Reading the interface between a minibinder and a bacterial CinA domain

Target, a bacterial CinA C-terminal domain-containing protein (possibly one domain of it): MNIEMEIGRLLTIKGLTLSIAESCTGGMVCSRITDVSGSSIYFTGGVIAYSNKIKIQMLGVKQEALDTHGAVSAQVAIEMAKGVRERYETNIGLAITGIAGPDGGSLQKPVGLVYLSLKPNTGETICKKCKFIGERKDIRIQSTQMMLEMLLEYLINGS

Starting binder, 63 residues: MSKYRLRVEVERPSAELLRKVLDEVEDMLRALEETDADVVRGIFRFPDGDDTVVASIRLERID

In silico complex, binder last:
């Protein structure tokens, strides 16, 4: 059983619903989740928030957080996860924001920097900061896989 | 006063790399202080000569 099917099994058994906010991954996380037949039982929907304007308008990310920390930050990732969860009225919101490259990096925020967040209605709010290596496709694939792994770990250990 | 648990796993880092790992811990603490996150985890791949060193960091608020 692949990771997506195990996630689906656990979400179904626990009666939990899921929504996802993506930036650099462009819908790859949602695509992996929906590869499972019957995923509509637990997956409500997602947002591709590829600009700061959409992060604000669709997810309620605060202008101050964007101005202070930038879009690729723990603060914005957590706000994105909260926003998608609230907008889609789910038990769990996931968010991913990062720099897939080849452009957009800096010395302080290099290509491969990705923040992942999981924000449940109840239980622990989790943020993961990752620095991946490889080309744009590699970084997007690794980010997607890490998000699924983070969700699975939460479902197994978040009792 | 909040209390925290820190776990760091990294194998054979240079002193320079250890300093980078400590910088990441400080940034993660700031994220916990400035957000409502309960746990911040880090997975960092650092070049160290011809090798890549992986650091795993877990910082959590425990009260």
């Amino acid at each position: 059983m692949n990771i997506e099917m195990e996630i689906g099994r656990l979400l179904t058994i626990k009666g939990l619903t899921l929504s996802i906010a993506e930036s650099c991954t462009g819908g790859m996380v949602c695509s992996r989740i929906t590869d499972v037949s019957g995923s509509s039982i637990y997956f409500t929907g997602g947002v591709i928030a590829y600009s700061n304007k959409i992060k604000i308008q669709m997810l309620g990310v605060k202008q101050e957080a964007l101005d202070t920390h930038g879009a690729v930050s723990a603060q914005v990732a957590i706000e994105m996860a909260k926003g998608v969860r609230e907008r889609y009225e789910t038990n769990i919101g996931l968010a991913i924001t990062g720099i897939a490259g080849p452009d957009g990096g800096s010395l302080q925020k290099p290509v491969g920097l990705v923040y992942l967040s999981l924000k449940p209605n109840t239980g622990e709010t989790i943020c993961k900061k990752c620095k991946f290596i490889g080309e744009r496709k590699d970084i997007r694939i690794q980010s997607t896989q890490m998000m699924l792994e983070m969700l699975l770990e939460y479902l197994i250990n978040g009792s | 006063m909040s209390k925290y648990r820190l776990r760091v796993e990294v194998e054979r880092p240079s002193a320079e790399l250890l300093r980078k790992v400590l910088d990441e811990v400080e940034d993660m603490l700031r994220a916990l202080e400035e957000t409502d996150a309960d746990v911040v985890r880090g997975i960092f791949r650092f070049p160290d000569g011809d090798d890549t060193v992986v650091a795993s960091i877990r910082l959590e608020r425990i009260d």

The site centres on a target strand running from Ile126 to Phe132, which carries three lysines: Lys128, Lys129 and Lys131. The binder lays its second strand alongside, and backbone hydrogen bonds join the two as in a shared sheet. The binder's first helix offers acidic side chains to Lys129 and Lys131, while the loop after that helix meets the target's Gln75, Ile78, Lys119, Glu124 and Thr125. Below, residues numbered up to 63 belong to the binder, and higher numbers to the target.

Nothing here rests on a binding measurement, as every structure and effect is a prediction. Each candidate is made from the best design so far and compared with it.

1. D38K is predicted to be deleterious. The binder's Asp38 sits in the loop leading into the second strand, where it rests against the target's Glu124 and hydrogen-bonds to the Thr125 backbone. Lysine might seem a natural partner for a glutamate, but the candidate yields no reliable pose. Aspartate's short, hydrogen-bond-accepting side chain may matter more than charge pairing here. Asp38 stays.

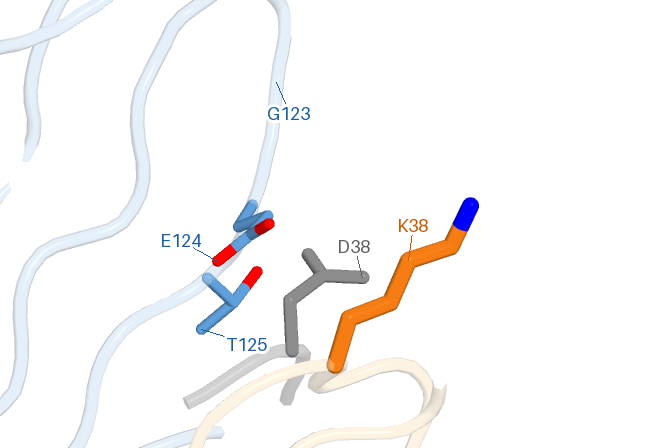
D38K beside the target's Gly123, Glu124 and Thr125, with the old side chain in gray, the new one in orange and target residues in blue. In every panel, a dashed line is a polar contact in that particular model; the discussion ignores those that don't recur across predictions.

2. I43Y with D63N gives a predicted gain. In the binder's second strand, Tyr43 retains isoleucine's backbone bonds to the target's Lys129 and Lys131 and its contact with Met146, and also reaches Phe132. The ring plausibly covers more of this nonpolar patch, although the binder's Glu34 loses its hydrogen bond to His69. Terminal residue 63 has no lasting target contact in either form, making tyrosine the likelier cause, though it is not tested alone. Both mutations are carried forward.

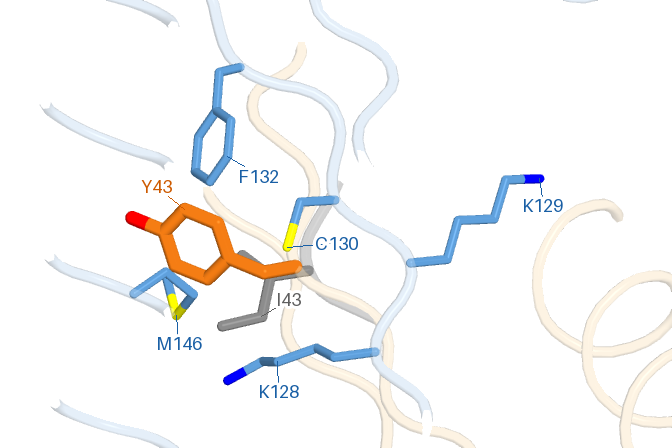
I43Y among the target's Lys128, Lys129, Cys130, Phe132 and Met146.

3. G42E brings a large predicted loss. The binder's Gly42 lies midway along the paired strand and only grazes the target's Lys128 and Lys129. Glutamate would complement their charge, yet no dependable pose emerges. There may simply be too little room for a side chain, so glycine is retained.

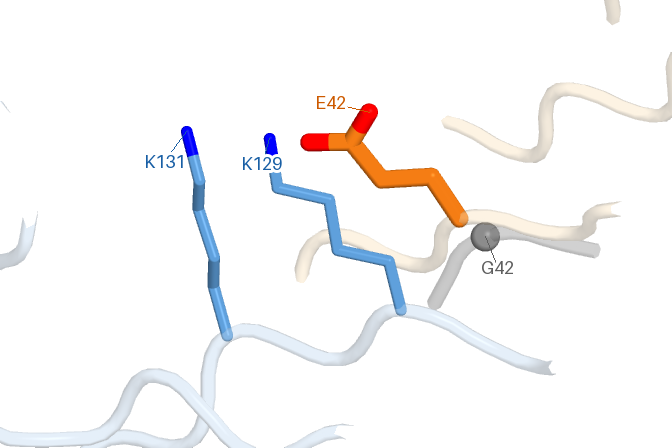
G42E with the target's Lys129 and Lys131.

4. Together, T35N and D38L are predicted to be deleterious. In the binder's loop, Thr35 touches the target's Ala74, Gln75 and Ile78, whereas asparagine reaches only Ile78. Leu38 gives up both hydrogen bonds to Thr125, and the binder's Asp36 loses its salt bridge to Lys119. The loop appears to loosen at several points, and neither mutation is kept.

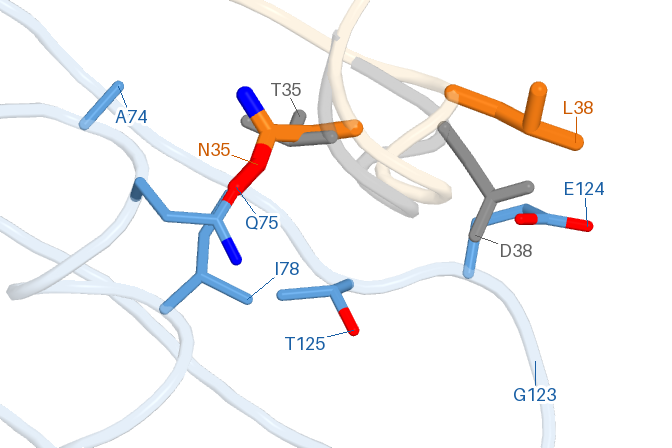
T35N and D38L near the target's Ala74, Gln75, Ile78, Glu124 and Thr125.

5. E24Q with D27K is predicted to be neutral. On the binder's first helix, Glu24 forms salt bridges with the target's Lys129 and Lys131, and Asp27 with Lys129. All three vanish: Gln24 just brushes Ile133, and Lys27 finds no regular partner. The pose also changes, so the tie does not show that these bridges are dispensable in the original arrangement. Both acids remain.

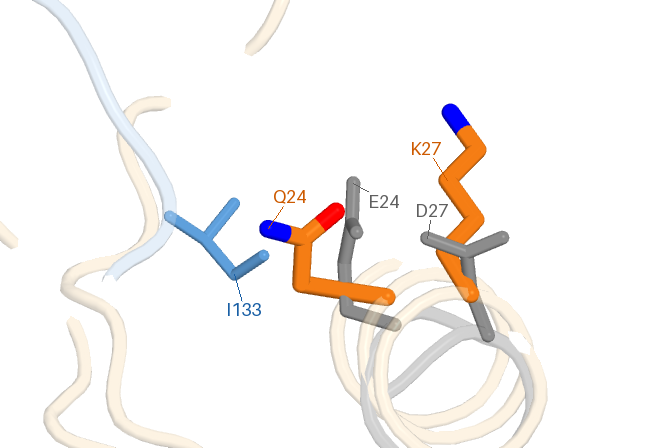
E24Q and D27K with the target's Ile133, the old binder superimposed on the new pose.

6. A large predicted loss follows from T35S with D36L. Serine lacks the methyl group of the binder's Thr35, which lies against the target's Ala74, Gln75 and Ile78. Leucine cannot replace the salt bridge from Asp36 to the target's Lys119. Either change could unsettle the loop, but without a trustworthy pose their effects cannot be traced. The pair is dropped.

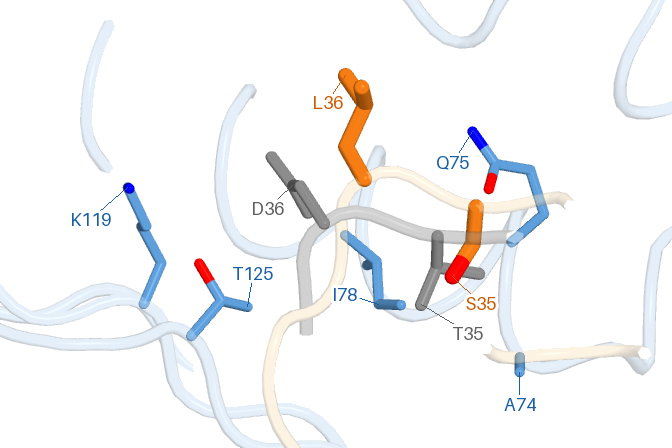
T35S and D36L with the target's Ala74, Gln75, Ile78, Lys119 and Thr125.

7. Y43W with F44I produces essentially no predicted change. The binder's Trp43 makes the same backbone bonds as tyrosine and covers the same target residues, Phe132 and Met146. Next along the strand, Ile44 lies against Lys129 and Lys131 as phenylalanine does, and adds Cys130. Both positions seem to accept other bulky, largely nonpolar side chains, but Tyr43 and Phe44 stay in place.

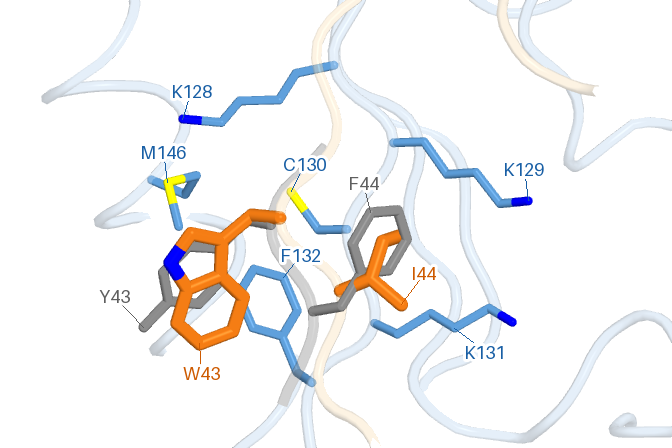
Y43W and F44I along the target's Lys128 to Phe132 and Met146.

8. D38N with T52L is predicted to be deleterious. The binder's Asn38 still touches the target's Glu124 but loses the bonds to Thr125, and neighbouring Val39 loses its own Thr125 bond and its contact with Ile126. On the binder's third strand, Leu52 meets Ile133 more fully than threonine does. The likely cost is fraying at the start of the strand pairing, which even aspartate's close amide relative does not prevent. Neither mutation is adopted.

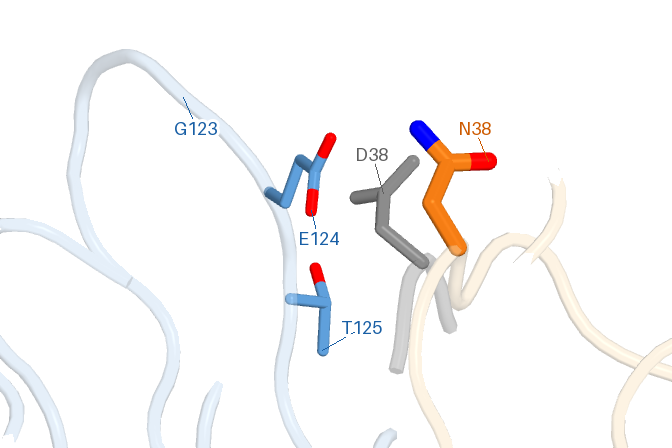
D38N next to the target's Gly123, Glu124 and Thr125.

9. R41E yields a large predicted gain. The binder's Arg41, in the paired strand, forms a salt bridge with the target's Glu153 but lies against the positive Lys128. Glutamate reverses this, bridging to Lys128 while sitting near the like-charged Glu153, and the backbone bonds to Cys127 and Lys129 persist. The inference is that Lys128, directly across the strand pairing, is the more important charge to complement. This becomes the best design so far.

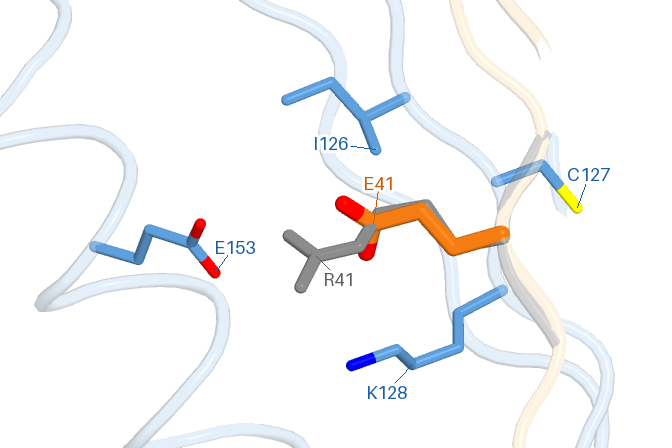
R41E with the target's Ile126, Cys127, Lys128 and Glu153.

10. V39I with R45D is predicted to be beneficial. At one end of the binder's paired strand, the slightly larger Ile39 keeps valine's backbone bonds and Ile126 contact while adding the target's Glu124. At the other, Asp45 gives up arginine's contact with Phe132 but gains a hydrogen bond to the Ile133 backbone, and the binder's Pro47 settles against Ile133. Either end could supply the improvement, and both mutations are carried forward.

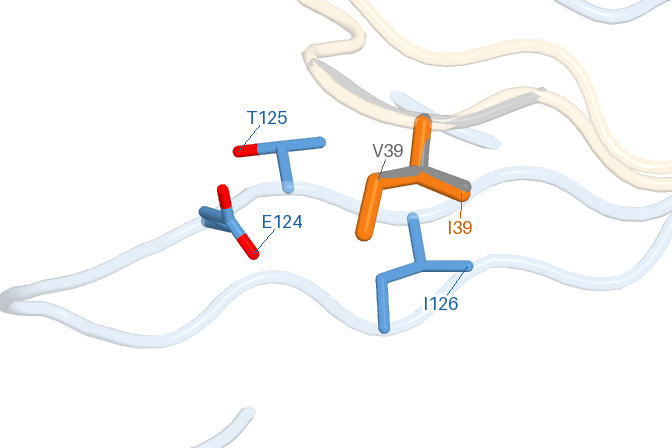
V39I against the target's Glu124, Thr125 and Ile126.

11. For D27I with D36S, the result is a large predicted loss. Isoleucine removes the charge with which the binder's helix residue Asp27 pairs with the target's Lys129. In the loop, Asp36 now only skims Ile78, Lys119 and Thr125, though it could still help shape the turn. No credible pose is found to separate these possibilities, and both aspartates are kept.

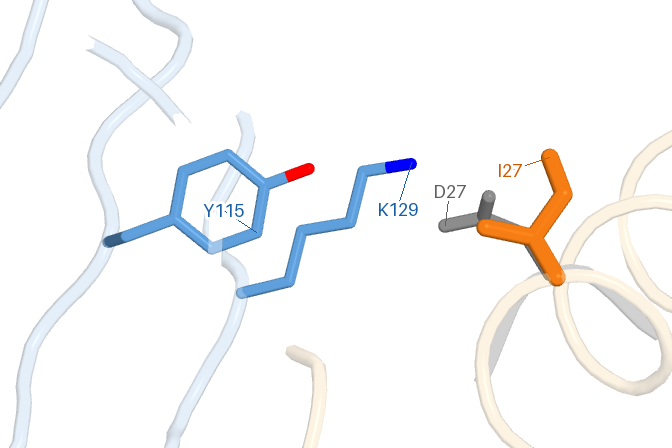
D27I with the target's Tyr115 and Lys129, the candidate superimposed on the earlier design's pose.

12. A31N is predicted to be neutral. Ala31, on the binder's first helix, hardly reaches the target's Ala74, while asparagine makes fuller contact without adding a hydrogen bond. The position seems to have spare room but little to gain from this side chain, so alanine stays.

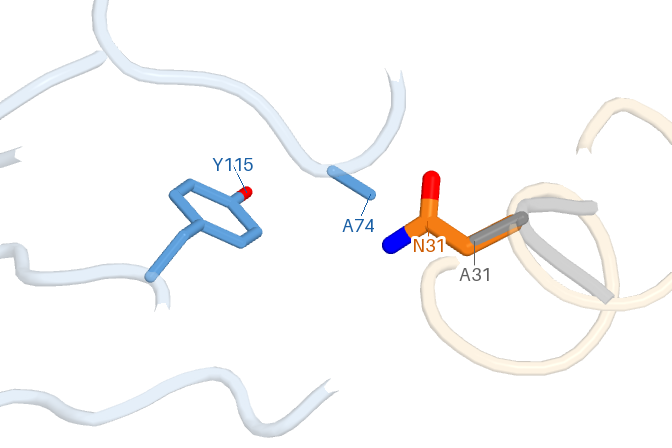
A31N near the target's Ala74 and Tyr115.

13. G42D is predicted to be strongly deleterious. The binder's Asp42 presses against the target's Lys129 without forming a salt bridge, and two existing bridges disappear: Glu24 to Lys131 and Asp27 to Lys129. New hydrogen bonds from the binder's Glu34 to His69 and Gln75 do not compensate. As with glutamate, an acid here may crowd the space that the helix needs to reach the lysines. Gly42 remains.

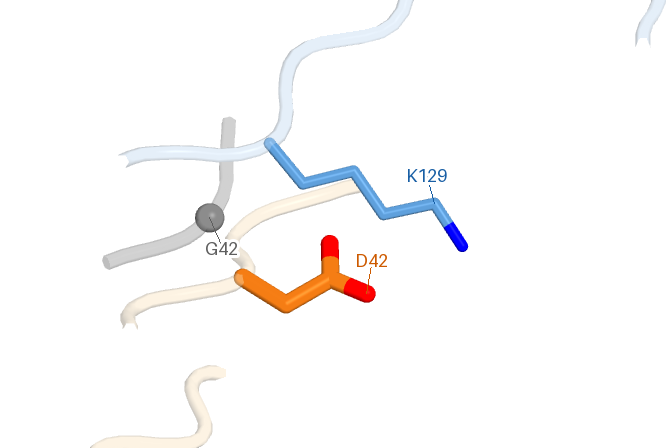
G42D beside the target's Lys129.

14. Combining T35Y and D45I gives a predicted loss. In the binder's loop, the bulky Tyr35 touches the target's Ala74 instead of Gln75 and Ile78. In the strand, Ile45 gains contact with Phe132 but has no side-chain oxygen to bond to the Ile133 backbone. The salt bridge from the binder's Asp27 to Lys129 also goes. The added nonpolar contact apparently cannot offset these losses, and the candidate is set aside.

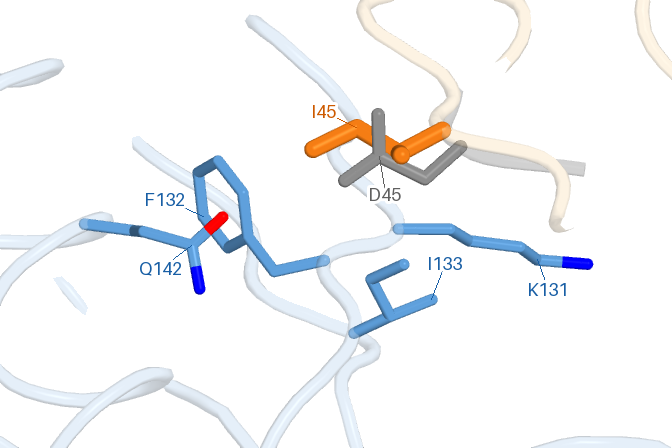
D45I with the target's Lys131, Phe132, Ile133 and Gln142.

15. E41T with F44Y leads to a large predicted loss. The binder's Thr41 maintains the backbone pairing but cannot form a salt bridge with the target's Lys128. Tyr44 touches the same lysines as phenylalanine, while farther along, Asp45 loses its hydrogen bond to Ile133 and Pro47 its contact there. The missing charge fits the lesson of R41E, although the new hydroxyl at 44 may contribute. Neither is retained.

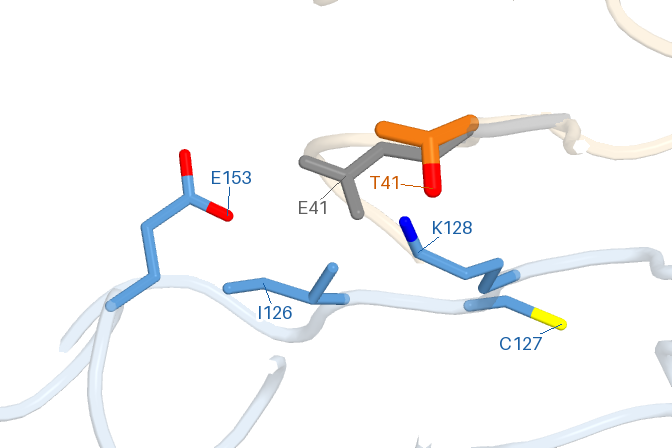
E41T with the target's Ile126, Cys127, Lys128 and Glu153.

16. E34A with R58S is predicted to be strongly deleterious. The binder's Glu34, at the end of the first helix, only brushes the target's His69 and Gln75, and alanine still brushes Gln75. On the third strand, Ser58 loses arginine's faint contact with Glu153. Such small contact changes do not explain the result. Both original residues stay.

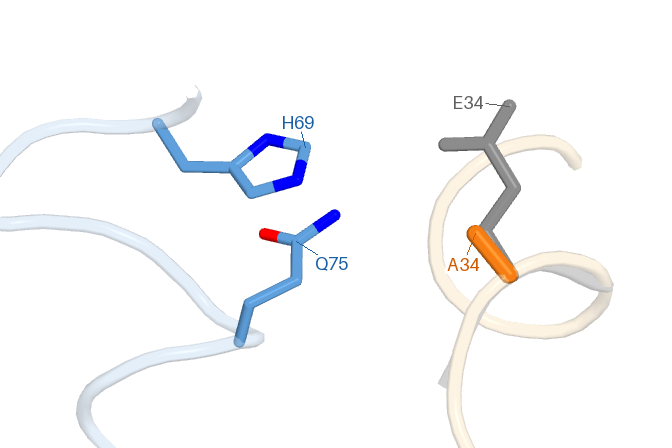
E34A near the target's His69 and Gln75.

17. D36L with A37Q causes a large predicted loss. In the binder's loop, Leu36 scarcely touches the target, while Gln37 goes beyond alanine's light contacts to lie against Ile78 and Thr125 and hydrogen-bond to the Thr125 backbone. However, the binder's Asp38 and Ile39 lose all their hydrogen bonds to Thr125. One new bond seems a poor exchange for that anchor, and the pair is rejected.

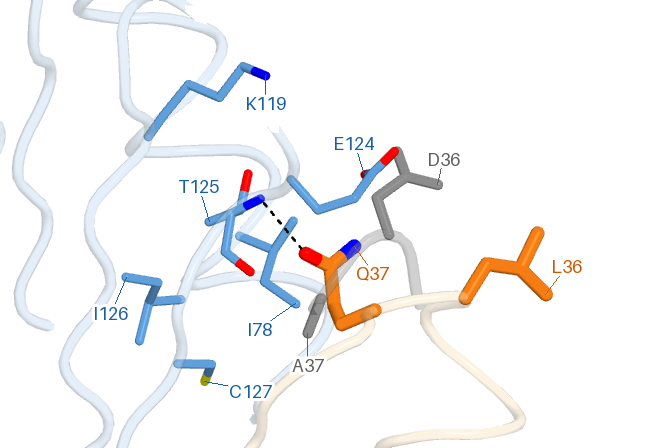
D36L and A37Q with the target's Ile78, Lys119 and Glu124 to Cys127.

The best design overall is candidate 10, which carries V39I, R41E, I43Y, R45D and D63N. Its interface is modelled with confidence and represents a large predicted gain over the start.

Final binder: MSKYRLRVEVERPSAELLRKVLDEVEDMLRALEETDADIVEGYFDFPDGDDTVVASIRLERIN

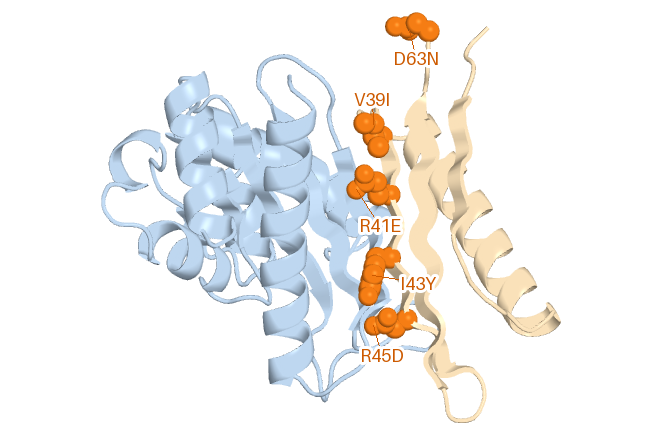
The whole final complex, with the target in pale blue, the binder in pale orange and side chains that differ from the start as orange spheres.

The predictions favor a binder that pairs with the target's backbone from Thr125 to Lys131, through binder positions 38, 39, 41, 43 and 45. The clearest side-chain preference is glutamate at 41, facing the target's Lys128, with glycine beside it at 42. Changes made in pairs more tentatively support an aromatic ring at 43 over Phe132 and Met146, a bulky nonpolar group at 44, isoleucine at 39 against Ile126, and aspartate at 45 for the Ile133 backbone. In the binder's loop, the models favor Thr35 against Gln75 and Ile78, and Asp38 bonded to Thr125. Acids at 24 and 27 complement Lys129 and Lys131 in this pose.

The predictions argue against a positive charge at 41, an acid at 42, and loop changes that break the bonds to Thr125. They also counsel care with the binder's Glu34, Asp36 and Arg58, since every candidate that replaces one of them is predicted to fare much worse, however light their contacts in the final design.